# Nanobody binding to a helix-turn-helix domain

A binder at this site had to cover small hydrophobic side chains while accommodating the charged groups around them. The target was a helix-turn-helix domain protein from Eubacteriales, and the site mixed alanine, methionine and isoleucine with arginine and glutamate, mostly on helices. All structures and binding effects described here came from computer prediction, with no laboratory testing.

Target sequence: MREKLYSARKRAGLTQGQVAAMADIDRTIYNKIERGKIKSVRVDLALRLAEIVRGSVSEIFLVTDSQEMHMDPTVKAG

Starting nanobody (VHH): DVQLVESGGGLVQPGGSLRLSCAASESLASLGAMAWYRQGPGEQRELVAVILSSGYTWYADSVKGRFTISRDNAKNMVYLLMSNLRPEDTAVYYCNRLNVPPWGQGTQVTVSS

Predicted starting complex, target first:
Amino acid sequence: MREKLYSARKRAGLTQGQVAAMADIDRTIYNKIERGKIKSVRVDLALRLAEIVRGSVSEIFLVTDSQEMHMDPTVKAG
Amino acid sequence: DVQLVESGGGLVQPGGSLRLSCAASESLASLGAMAWYRQGPGEQRELVAVILSSGYTWYADSVKGRFTISRDNAKNMVYLLMSNLRPEDTAVYYCNRLNVPPWGQGTQVTVSS
Repeated sequence: MREKLYSARKRAGLTQGQVAAMADIDRTIYNKIERGKIKSVRVDLALRLAEIVRGSVSEIFLVTDSQEMHMDPTVKAG
Repeated sequence: DVQLVESGGGLVQPGGSLRLSCAASESLASLGAMAWYRQGPGEQRELVAVILSSGYTWYADSVKGRFTISRDNAKNMVYLLMSNLRPEDTAVYYCNRLNVPPWGQGTQVTVSS
């Protein structure tokens, strides 16, 4: 369901398993993120995924509803 | 246009070591993740190792424990230290920004007795 993430991964020539390993998450979790079954993704993970697939974090995760990312409660604001 | 120039390849015996170098025309800090690929005779180009801007590394199973990717942002260099080389490691090695053209000429590594 996250078409931008899917397209970016394909352009990078990466499998879901490769992306998951590079992001240090389970392949099943990555699959659910890509398919849109996980609606809220931590900002640090979203940034890592965007780097791995060389995509825009805003285009991939901030498409229509702003609830696809959230701050980790333990991250202190400056 | 980012230019990436690979070097350090050569002929080496099985069990030997080589260090490949990749010089980037732009700051590595701004390029993000960097990777090494290889292409053996008659094969498709395959991903070998990745290093993220954070320093996190990933390796293909076929090279885990034998290859080490590193980056030196101050020198705009990415390295691949290859140890315990095997004949199946014979390939042209390329560095790249995770499948982003253009590709460099690569550097040939030949592992033969």

Residues are numbered sequentially along each chain, with no antibody scheme. Every change was made in the binder, and each variant was compared with its parent, the best design up to that point.

## CDR1 and its CDR2 neighbours

Introduced into the starting binder, Leu31Val and Leu52Ala were a predicted setback for binding. Val31 lost the backbone hydrogen bond to the target's Arg54. Leu52 had rested against the target's Glu51 and Ile52, whereas Ala52 only grazed its Ala21 and Asp24 in an altered pose. Removing most of the leucine side chain may have loosened an anchor.

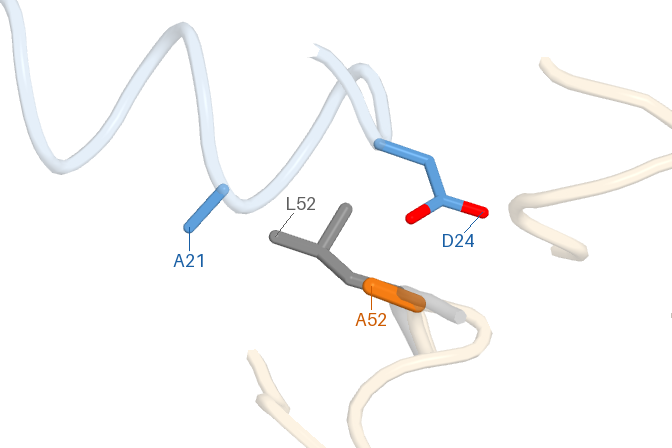
Leu52Ala near target Ala21 and Asp24, with the old binder overlaid on the new pose; in close-ups, old side chains are gray, new ones orange and target residues blue. In every panel, a dashed line is a polar contact in that particular model; only those that persist from model to model count as bonds in the text.

When the binder underwent Leu31Tyr and Val50Thr, its complex was predicted to form far less readily. Tyr31 made no lasting contact, while the more polar Thr50 still lay against the target's Met22. Elsewhere, the binder's Tyr56 lost its hold on target Ala21 and Met22, and its Asn99 no longer bonded to target Arg11.

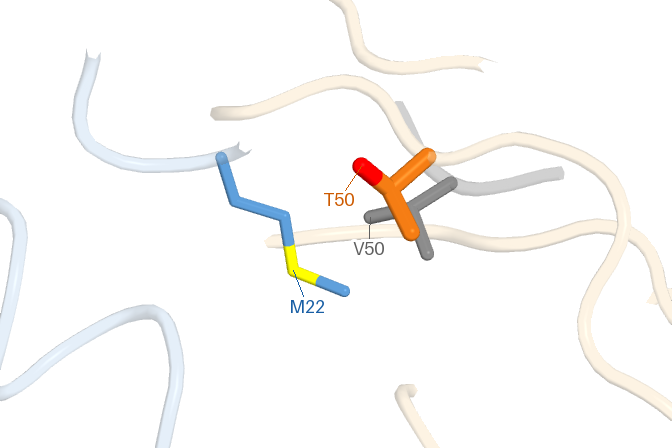
Val50Thr beside the target's Met22.

With Leu31His and Ala33Val, predicted binding went down. The parent's backbone had hydrogen-bonded to the target's Arg54 and Glu51 from these positions, but His31 and Val33 merely brushed them. The binder's Leu98 also left the target's Ile52, suggesting that the loops sat differently.

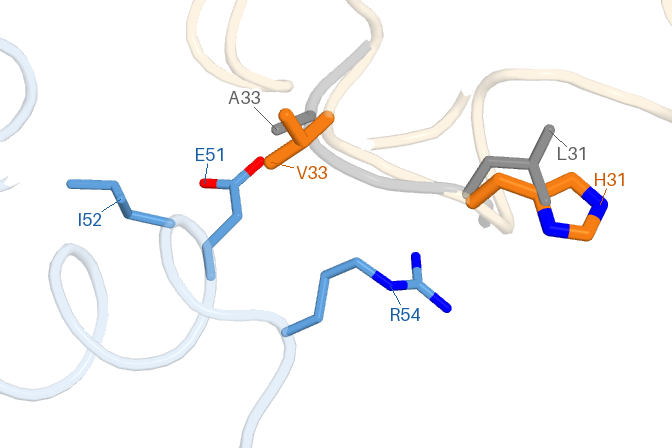
Ala33Val and Leu31His with target Glu51, Ile52 and Arg54.

With Gly32Ile and Ala33Val, the computed affinity fell sharply. Gly32 and Ala33 had both adjoined the target's Glu51, and the variant could not be placed reliably. Glycine allows backbone angles that isoleucine disfavors, so a distorted CDR1 was one possible cause.

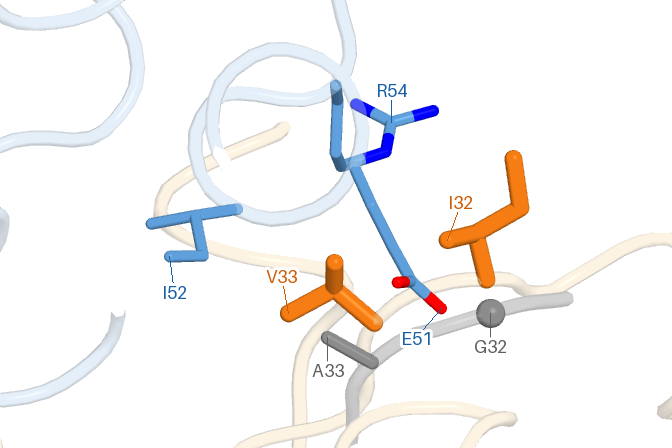
Ala33Val and Gly32Ile with target Glu51, Ile52 and Arg54.

## CDR2 and the surrounding contacts

The variant carrying Ser54Asp and Tyr56Ser was predicted to bind more strongly than the parent. Ser54 had made no lasting contact, while Tyr56 had bonded to the backbone of target Ala21 and covered Met22 and Asp24. Now Asp54 formed a salt bridge with the target's Arg48, and Ser56 hydrogen-bonded to the same arginine. Pairing with that positive charge apparently outweighed the lost ring contacts. Both changes were carried forward.

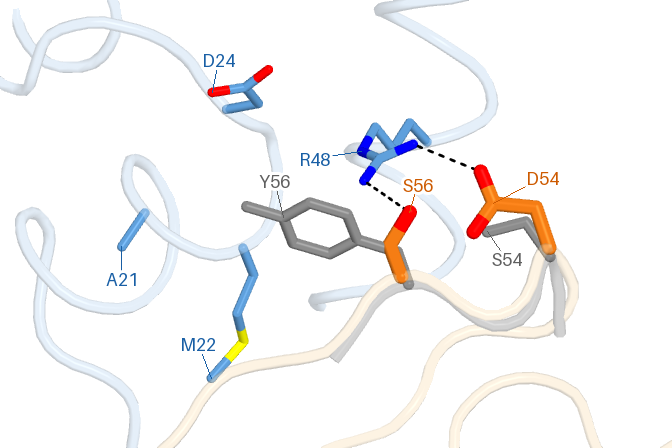
Tyr56Ser and Ser54Asp with target Ala21, Met22, Asp24 and Arg48.

Introduced into this new parent, Ser56Tyr and Trp58Asn were a large setback for modelled binding. Ser56 had bonded to the target's Arg48, and Trp58 had covered its Gln18, Ala21 and Met22. No dependable pose remained. Since the starting design accommodated Tyr56, losing the broad tryptophan ring seemed the likelier cause.

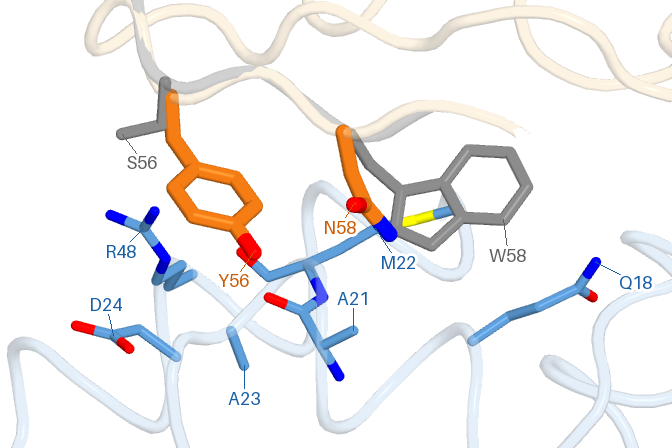
Trp58Asn and Ser56Tyr overlaid on the parent's pose, near target Gln18, Ala21, Met22, Asp24 and Arg48.

If the binder underwent Leu31Tyr and Leu52Asn, the complex was expected to form much less readily. Leu31 had bonded to the target's Arg54, and Leu52 had nestled among its Arg48, Glu51 and Ile52. The variant's placement was uncertain. A polar amide probably suited that niche poorly, although Tyr31 could also have contributed.

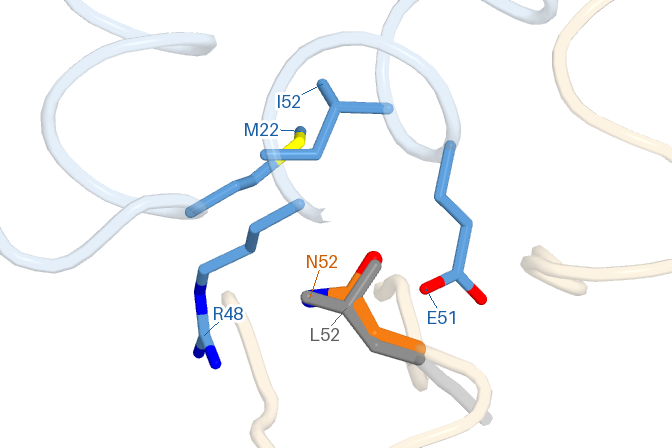
Leu52Asn overlaid on the parent's pose, with target Met22, Arg48, Glu51 and Ile52.

Under Trp58Tyr and Asn99Arg, predicted binding dropped steeply. Tyr58 touched the same target residues as the tryptophan, though with a smaller ring. In CDR3, Asn99 had bonded to the backbone of target Arg11 and rested on Ala12, whereas Arg99 only leaned on Gly13. The missing hydrogen bond was the clearest difference.

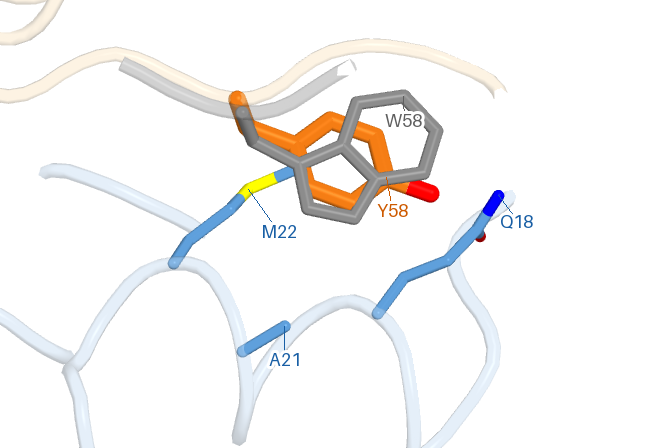
Trp58Tyr against target Gln18, Ala21 and Met22.

With Ser53Glu and Asp54Ser, the modelled affinity fell. Glu53 kept the backbone bond to the target's Glu51 but replaced serine's additional hydrogen bond with a nearby like charge. Ser54 gave up the salt bridge, and the binder's Leu52 and Ser56 also lost the target's Arg48. Both changes plausibly worsened the charge match.

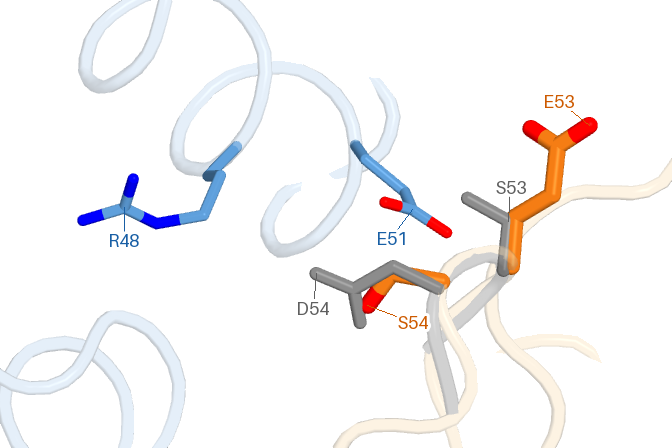
Ser53Glu and Asp54Ser with target Arg48 and Glu51.

The Ala33Leu and Trp58Phe variant was predicted to bind far less strongly than the parent. Leu33 reached the target's Ile52 but lost the backbone bond to Glu51. Phe58 still covered target Ala21 and Met22, but no longer Gln18. The binder's Leu98 also shifted from target Ile52 and Arg54 to Leu14, so the damage could have arisen in several places.

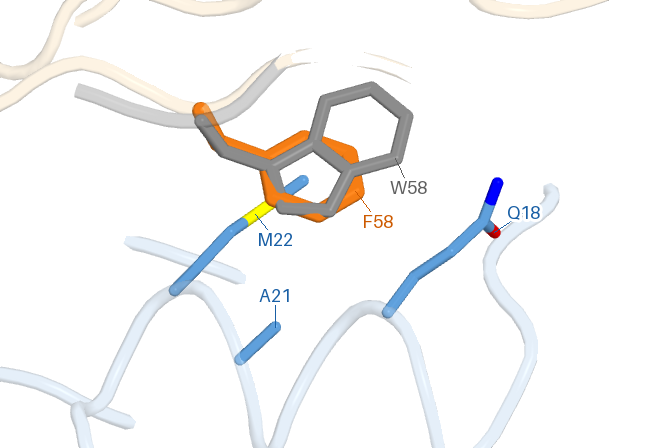
Trp58Phe with target Gln18, Ala21 and Met22.

Introduced together, Ser53Thr and Ser56Glu set back computed binding. Thr53 preserved serine's hydrogen bonds to the target's Glu51 and added some packing. Glu56 lost the bond to the target's Arg48 and found no regular partner. Placing an acid near that arginine was evidently not enough, perhaps because its geometry was unsuitable.

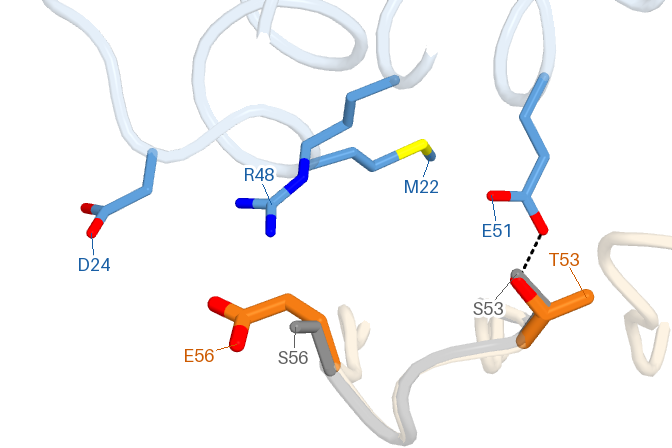
Ser53Thr and Ser56Glu with target Met22, Asp24, Arg48 and Glu51.

## The loops around the target's Glu51 and Arg54

When the binder underwent Ala33Thr and Asn99Thr, the complex was predicted to form far less readily. Thr33 exchanged packing on the target's Glu51 for another hydrogen bond, and Thr99 bonded to the target backbone at Ala12 as well as Arg11. The binder's Leu98 lost the target's Ile52. The added polar contacts may not have repaid the lost packing, but the size of the drop remained unexplained.

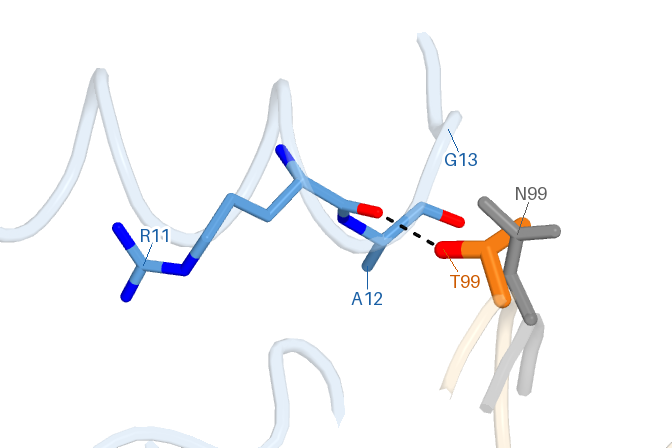
Asn99Thr beside target Arg11, Ala12 and Gly13.

With Ala33Ile and Leu98Pro, predicted binding went up. Ile33 retained the backbone bond to the target's Glu51 and extended its packing to Ile52 and Arg54. In CDR3, Pro98 stayed on target Arg54 but gave up Ile52, while Asn99 gained target Gly13. The binder's Leu31 and Arg97 lost their backbone bonds to Arg54, so those were dispensable here. Isoleucine may have filled space freed by the compact proline, though neither change was tested alone. Both entered the parent.

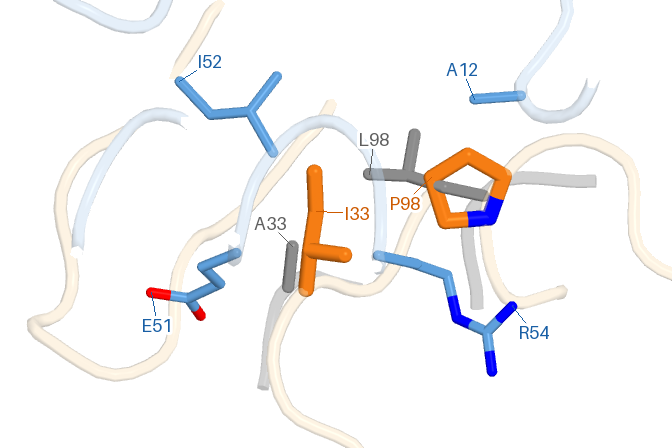
Ala33Ile and Leu98Pro with target Ala12, Glu51, Ile52 and Arg54.

With Leu52Ile and Val100Leu, the expected affinity fell a long way. The binder's new Ile52 kept target Glu51 and Ile52 but exchanged Arg48 for Met22. Leu100 still touched the target's Arg54, and Pro98 gained a backbone bond to it, but Ile33 and Arg97 lost their packing there. Both changes preserved hydrophobicity, which suggested that shape mattered too.

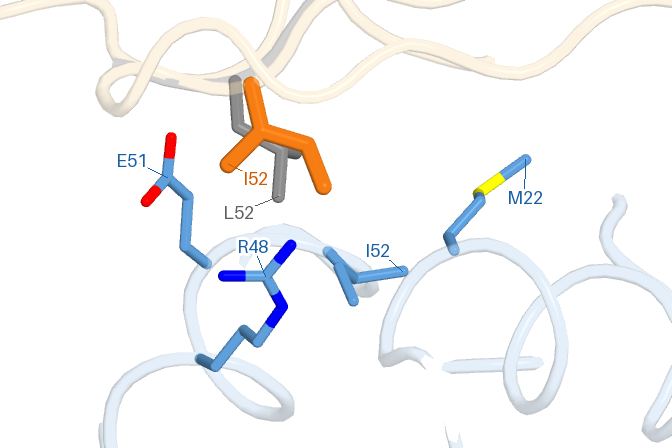
Leu52Ile among target Met22, Arg48, Glu51 and Ile52.

The variant with Ile33Ala and Asn99Arg bound far less strongly than the parent in the prediction. It had no trustworthy pose. Alanine presumably could not replace isoleucine's reach to the target's Ile52 and Arg54. Arg99 also put a long, positive side chain where asparagine had fitted against the target's Arg11, Ala12 and Gly13.

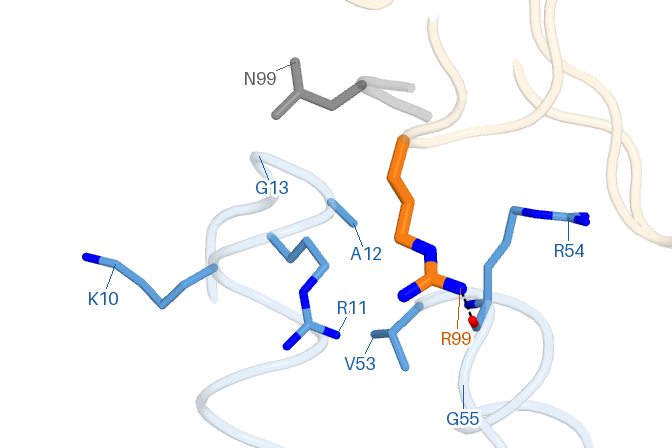
Asn99Arg near target Lys10, Arg11, Ala12, Gly13 and Arg54.

Introduced into the same parent, Leu52Asp and Arg97Trp were a severe predicted setback. No reliable pose emerged. Aspartate would have brought a negative charge to leucine's niche beside the target's Glu51 and Ile52. Trp97 removed a like-charge pairing with the target's Arg54, but also replaced a side chain that had packed against it.

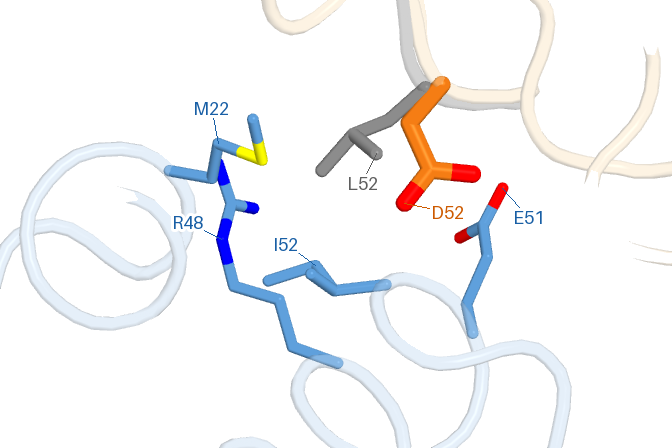
Leu52Asp overlaid on the parent's pose, with target Met22, Arg48, Glu51 and Ile52.

If the binder underwent Gly32Tyr and Arg97His, the modelled complex formed much less readily. Gly32 had skimmed the target's Glu51 and Arg97 had lain along its Arg54, but the variant could not be positioned with confidence. Crowding at position 32, lost arginine packing, or both could have been responsible.

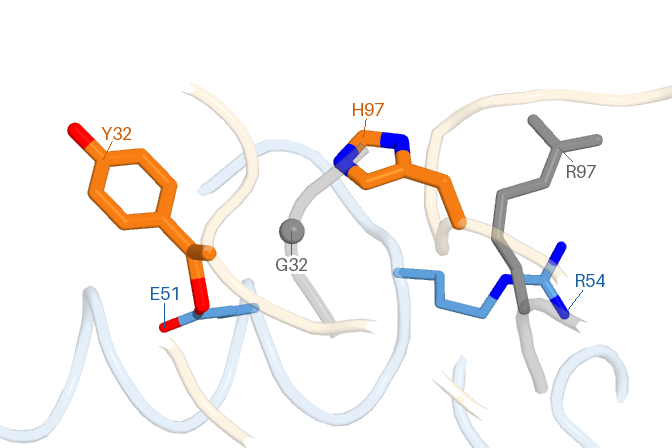
Arg97His and Gly32Tyr with target Glu51 and Arg54.

Under Ile33Thr and Ser53His, computed binding went down sharply. Both original residues had hydrogen-bonded to the target's Glu51, and the variant's pose was unresolved. Threonine offered less hydrophobic surface than isoleucine, and histidine was probably too bulky to stand in for serine's hydroxyl.

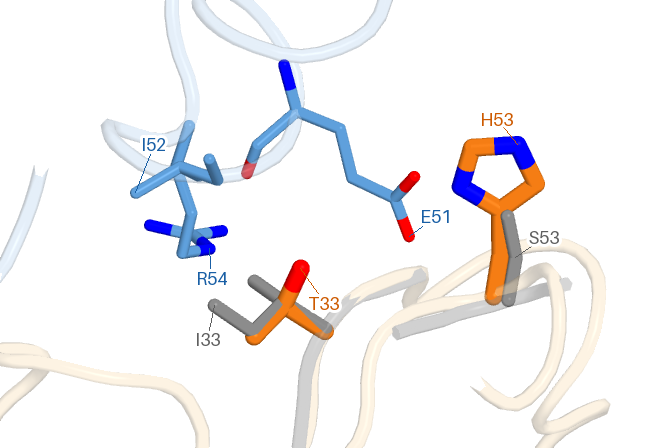
Ile33Thr and Ser53His overlaid on the parent's pose, with target Glu51, Ile52 and Arg54.

## The whole interface

The best design combined Ala33Ile, Ser54Asp, Tyr56Ser and Leu98Pro. It had a confidently modelled interface and was predicted to bind far better than the starting nanobody.

Final sequence: DVQLVESGGGLVQPGGSLRLSCAASESLASLGIMAWYRQGPGEQRELVAVILSDGSTWYADSVKGRFTISRDNAKNMVYLLMSNLRPEDTAVYYCNRPNVPPWGQGTQVTVSS

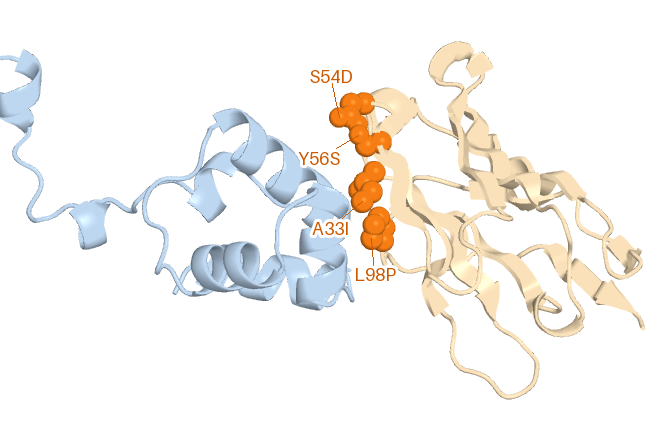
The final complex, with the target pale blue, the binder pale orange and side chains that differ from the start as orange spheres.

The predictions favored hydrophobic cover for the target's Ile52 from the binder's Ile33 and Leu52, with Val50 and the broad Trp58 ring over the target's Met22. Around that core, they favored short polar side chains: Ser53 for the target's Glu51, Asp54 and Ser56 for its Arg48, and Asn99 for the backbone of its Arg11. The binder's Ile33, Arg97, Pro98 and Val100 packed against the target's Arg54, despite the like charge on Arg97.

Because changes came in pairs, the individual preferences remained inferences. On that basis, the predictions argued against bulk at binder position 32, a smaller, polar or differently branched residue at 52, an acid or large ring at 53, anything smaller than tryptophan at 58, and arginine at 99.